An arginine, flanked on its strand by a glutamate and a leucine, stood out in this site on a bacterial antibiotic biosynthesis monooxygenase family protein. Every structure and binding verdict here came from computation, with no experiment behind it.

Target sequence: MIRIAYKWKVQKSNQEKFKTAWAKATSKIRASKNGARGSVLLHSHQDSTEFLTIARWDTIESWQQFWKSPLKKEMQPMHDIAERLSVDVFEEIEDFTI

Starting minibinder, 81 residues: MALSEAELREYVEAFKEEDSRFLKGNKLTVESLRRSMTREELSAFYSRKARLFIRDEGLGEEAAASVYRALVRYAEREVRR

Folding the sequences together gives this model.
């Protein structure tokens, strides 16, 4: 199980659109049965224009196949209004959250 | 595998389209960015976009280097205007 951390820069006027676009994209991608396990959307307390999305995927291969597939277009509305600043890939070791 | 000239042009056109959509979605133009950024800031902005664009494509190392050079060349022309 992996986590993909995307950092985003989003102008204040587009932040509600960004949240809506993220929710729609996440819902469609998760429903595709391609190894996607959903996403968490976080808003920075240090920089109000910065967001972090953390996606959960079954494997790195399933995530790589997503970007080679037509389904990647579901993220286009986010890219239309937000700059993606970084992509970091992590192996999930343990989760003690409630 | 090495990319053909036509394949490289397709990647450059896809990057231009993504940039155009981003600028429109933020009510920006390249000209407005030049007014609000130094040349160095604007160059770094487009270099970052190019690197992330290539990462999404999942290209092999040689192909990625070729595409990156083409995208940076395109971006440098935009920065200089």
């Amino acid at each position: 199980m992996i986590r993909i951390a995307y950092k985003w820069k989003v102008q204040k006027s587009n932040q509600e659109k960004f949240k809506t676009a993220w929710a729609k994209a996440t819902s469609k991608i998760r429903a595709s049965k391609n190894g996607a396990r959903g996403s968490v959307l976080l808003h920075s307390h240090q920089d109000s224009t910065e967001f972090l999305t953390i996606a959960r995927w079954d494997t790195i291969e399933s995530w790589q196949q997503f970007w080679k597939s037509p389904l990647k277009k579901e993220m286009q509305p986010m890219h239309d209004i937000a700059e993606r600043l970084s992509v970091d890939v992590f192996e999930e070791i343990e989760d003690f959250t409630i | 595998m090495a990319l053909s000239e036509a394949e490289l042009r397709e990647y450059v056109e896809a990057f231009k389209e993504e940039d155009s959509r981003f600028l429109k979605g933020n009510k920006l133009t390249v000209e407005s960015l030049r007014r609000s950024m130094t040349r160095e800031e604007l160059s770094a902005f487009y270099s970052r976009k190019a690197r992330l664009f290539i990462r999404d494509e999942g290209l092999g190392e040689e192909a990625a280097a070729s595409v990156y050079r083409a995208l940076v060349r395109y971006a440098e022309r935009e920065v200089r205007r």

The binder's first helix met target Q11, N14, Q76 and D80 through E83. Its third helix lay along the strand bearing that arginine, R84, and reached target W67 and K72. Each trial modified the baseline, meaning the best design so far.

Trial 1 introduced N26T/F45H, and the result was a steep decline in predicted binding. Binder N26 had hydrogen-bonded to target N14 and rested against Q11 and I81, while binder F45 had covered target E83. The variant could not be placed reliably. Threonine may have been too short for the hydrogen bond, but neither substitution was tested alone.

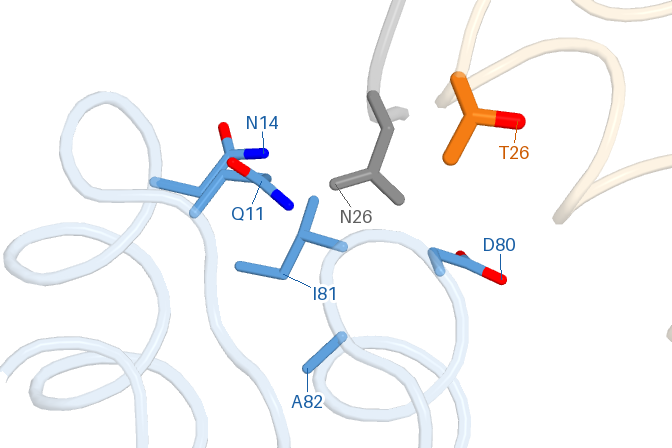
N26T near target Q11, N14 and I81, with the old side chain gray, the new one orange and target residues blue. These views use one predicted model apiece and draw its polar contacts as dashes; a bond that most other predictions lack is treated as absent in the text.

Scoring F22L/D56R in trial 2 suggested far poorer binding. Binder F22 had lain against target A82 and E83, and binder D56 had touched target W67 and formed a salt bridge with R84. No dependable arrangement emerged, possibly because the new arginine repelled target R84, though losing the aromatic ring could also have mattered.

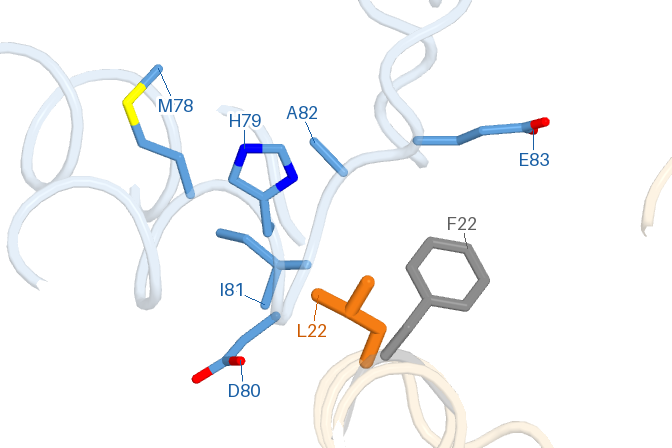
F22L overlaid on the baseline pose, near target A82 and E83.

As a variant of the baseline, F45M/R55M in trial 3 was a stronger predicted binder, and it was carried forward. Binder M45 kept the contact with target E83. Binder M55 gave up arginine's hydrogen bond to the backbone of target V87 but still packed there. A nonpolar side chain plausibly suited that valine, although the gain belonged to the pair.

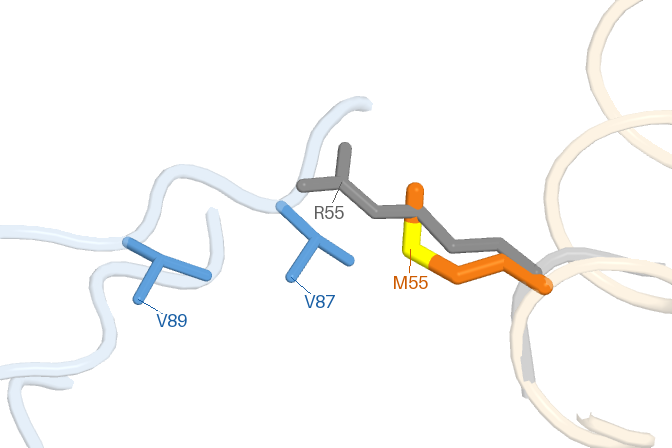
R55M beside target V87 and V89.

Introducing M45L/L52F in trial 4 brought no real shift in predicted binding, so the baseline stood. Binder L45 met target E83 as methionine had, and F52 extended leucine's contact with target R84 and L85 to S86 and V87. Binder R48, however, stopped packing against target L85, so gains and losses may have cancelled.

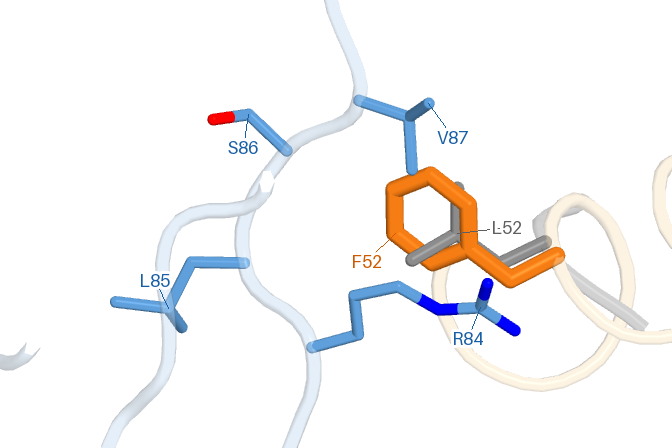
L52F along target R84 through V87.

In trial 5, the calculations for G25S/N26W pointed to much poorer binding. Both original residues had hydrogen-bonded to target N14, the glycine through its backbone, and the variant found no convincing fit. Tryptophan removed asparagine's amide, and either larger residue could have crowded this corner.

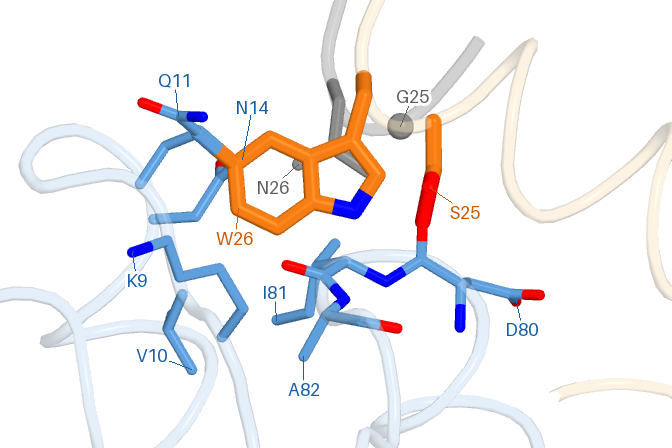
G25S/N26W near target Q11, N14 and I81.

The E57K variant of trial 6 was modelled as a far weaker binder. Binder E57 had formed a salt bridge with target K72, and with lysine there the placement became uncertain. This lone substitution set two positive charges near each other, the likeliest cause.

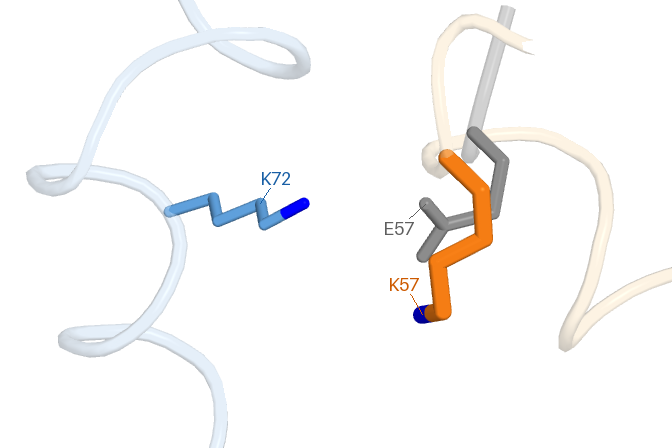
E57K beside target K72.

With R21Y/K49N in trial 7 came a large drop in expected binding. Binder R21 had packed against target D80 and paired with its charge, whereas binder K49 had only grazed target E83. No trustworthy complex resulted. Both substitutions removed positive charge facing an acidic patch, which may have been the cost.

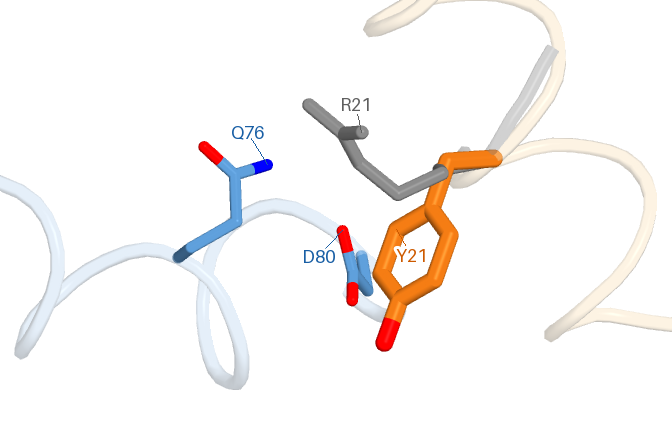
R21Y overlaid on the baseline pose, near target Q76 and D80.

Scoring R48W in trial 8 indicated much poorer binding. Binder R48 had made a salt bridge with target E83 while leaning on L85, and the variant had no clear position on the target. Tryptophan offered a broad packing surface but no charge to answer the glutamate.

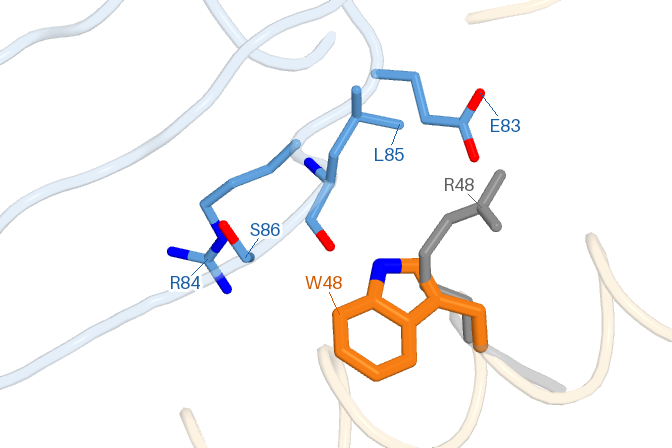
R48W overlaid on the baseline pose, near target E83 and L85.

Trial 9's variant, R21K/D56M, was predicted to be a much weaker binder. Its binding geometry was unresolved. Lysine preserved the positive charge facing target D80, with less reach, but methionine could not replace the salt bridge to target R84. That cast suspicion on D56M without isolating it.

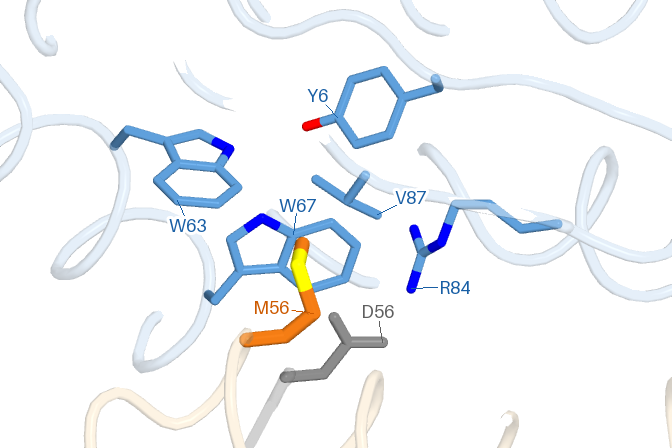
D56M among target W67, R84 and V87.

Introducing R21E/R48I in trial 10 produced a sharp fall in computed binding. The two arginines had paired with target D80 and E83, and without them no credible fit appeared. Glutamate probably repelled target D80, while isoleucine left target E83 without its charged partner.

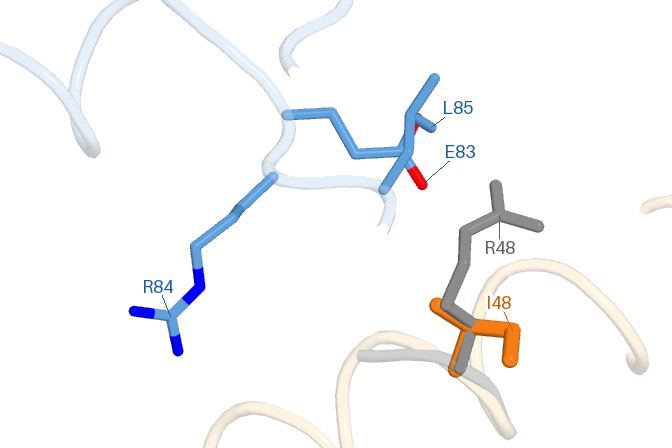
R48I overlaid on the baseline pose, near target E83 through L85.

Evaluating R48M in trial 11 suggested far poorer binding. The binder again could not be positioned with confidence. Methionine is long and flexible enough that it might have preserved the packing on target L85, so the salt bridge to target E83, impossible for every replacement tried here, looked like the important loss.

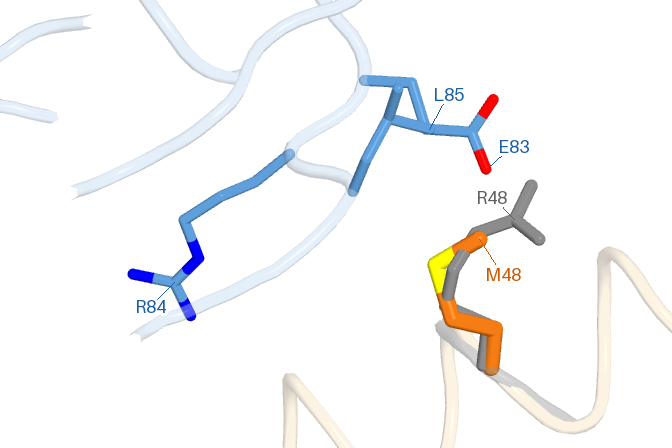
R48M overlaid on the baseline pose, beside target E83 through L85.

Against the baseline, R21H/L52Q in trial 12 was a weaker predicted binder. Binder H21 only brushed target D80, losing the salt bridge. Binder Q52 stayed against target R84 and added hydrogen bonds to it, but no longer packed on L85, and binder M45 lost target E83. The new polar contacts apparently did not repay those losses.

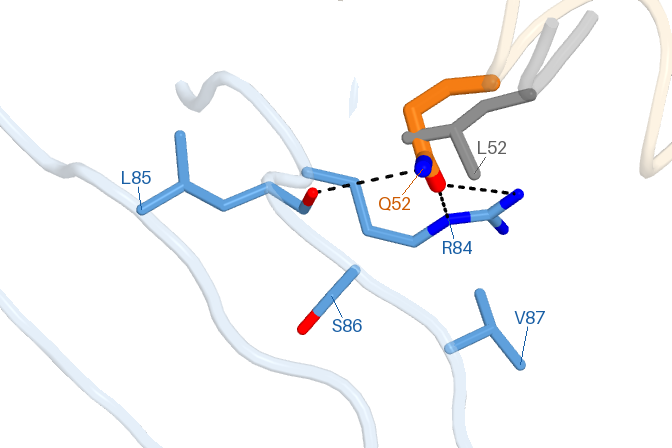
L52Q beside target R84 through V87.

Trial 13 introduced E78Q and yielded an improvement in predicted binding, making it the new baseline. Neither residue at this position on the binder's fourth helix touched the target steadily. Elsewhere, binder K49 took over from M45 in packing against target E83. The substitution removed a negative charge, but the contacts did not clearly explain the gain.

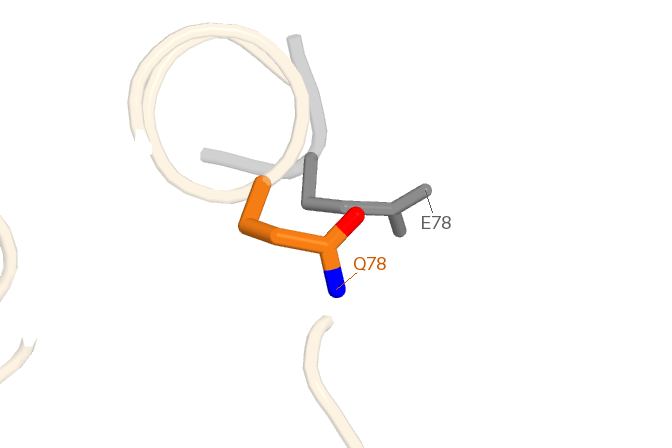
E78Q, with no target residue close enough to draw.

Scoring L52V in trial 14 pointed to far poorer binding. Leucine in this baseline and valine in the variant both lay against target R84, so the contacts offered no explanation. The shorter, beta-branched valine may have filled the space less well or strained the helix.

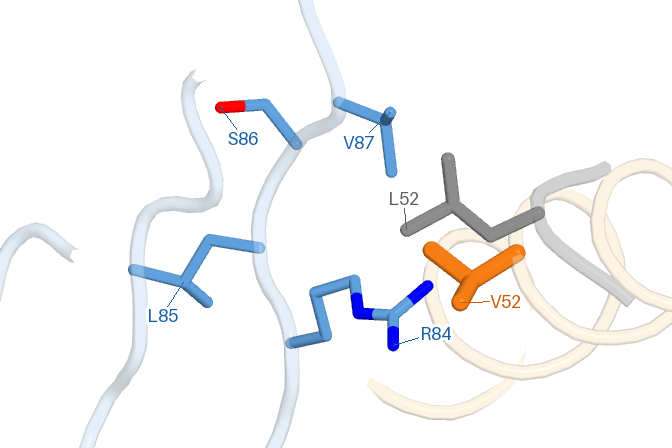
L52V facing target R84 through V87.

The L28A/L52F variant of trial 15 was modelled as a stronger binder and became the baseline. In a binder loop, L28 had skimmed target Q11, and alanine made no lasting contact. Binder F52 spread from target R84 across L85, S86 and V87, while binder K49 stopped packing on target E83. The ring's wider coverage plausibly helped, but it had brought no gain alongside M45L in trial 4, so it could not take sole credit.

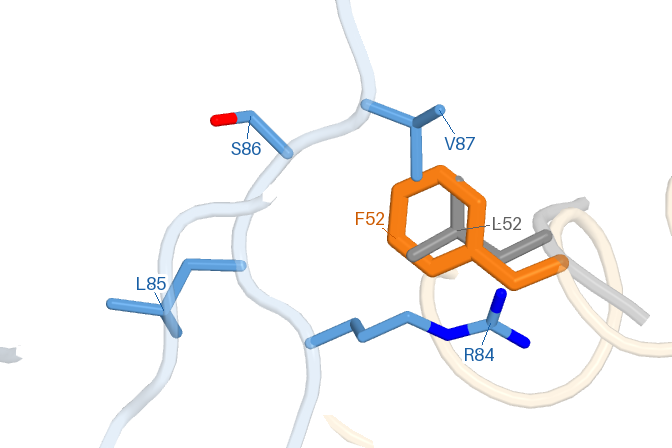
L52F beside target R84, L85, S86 and V87.

Introducing K27G/S43A in trial 16 left predicted binding about level, and the baseline was retained. Neither binder position, one in a loop and one on the third helix, engaged the target consistently before or after.

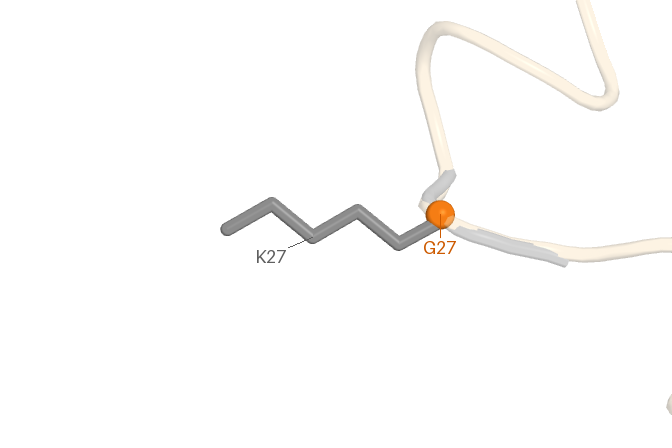
K27G, with no target residue near enough to show.

The best design was that of trial 15, carrying L28A/F45M/L52F/R55M/E78Q. It had a confidently modelled interface and was predicted to bind far better than the start.

Final sequence: MALSEAELREYVEAFKEEDSRFLKGNKATVESLRRSMTREELSAMYSRKARFFIMDEGLGEEAAASVYRALVRYAERQVRR

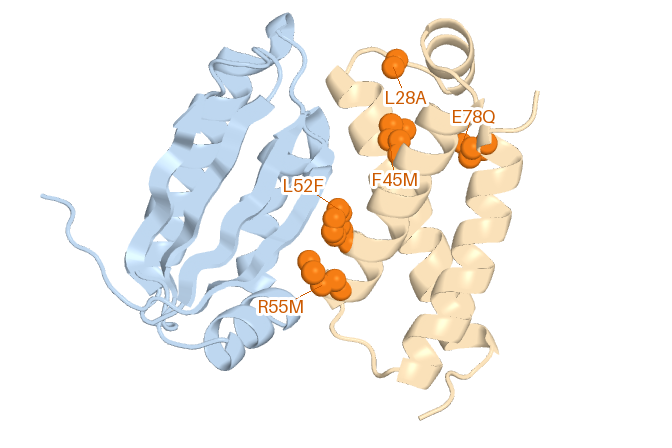
The final complex, with the target pale blue, the binder pale orange and side chains differing from the start as orange spheres.

Overall, the predictions favored a binder that matched the target's charges. Single substitutions supported arginine at binder position 48, opposite target E83, and glutamate at 57, opposite target K72. Paired substitutions argued less directly for keeping binder D56 against target R84 and W67, and binder R21 beside target D80, although in the final model that arginine packed there without a salt bridge. The first helix also supplied F22 against target A82 and E83, compact G25 and N26 hydrogen-bonding to target N14, and the untested E18 hydrogen-bonding to target Q76.

Along the target strand from R84 to V87, the predictions favored nonpolar cover, with phenylalanine at binder position 52 and methionine at 55 in the best combination. They disfavored valine at 52, reversed or missing charges at the salt bridges and, on paired evidence only, added bulk beside target N14.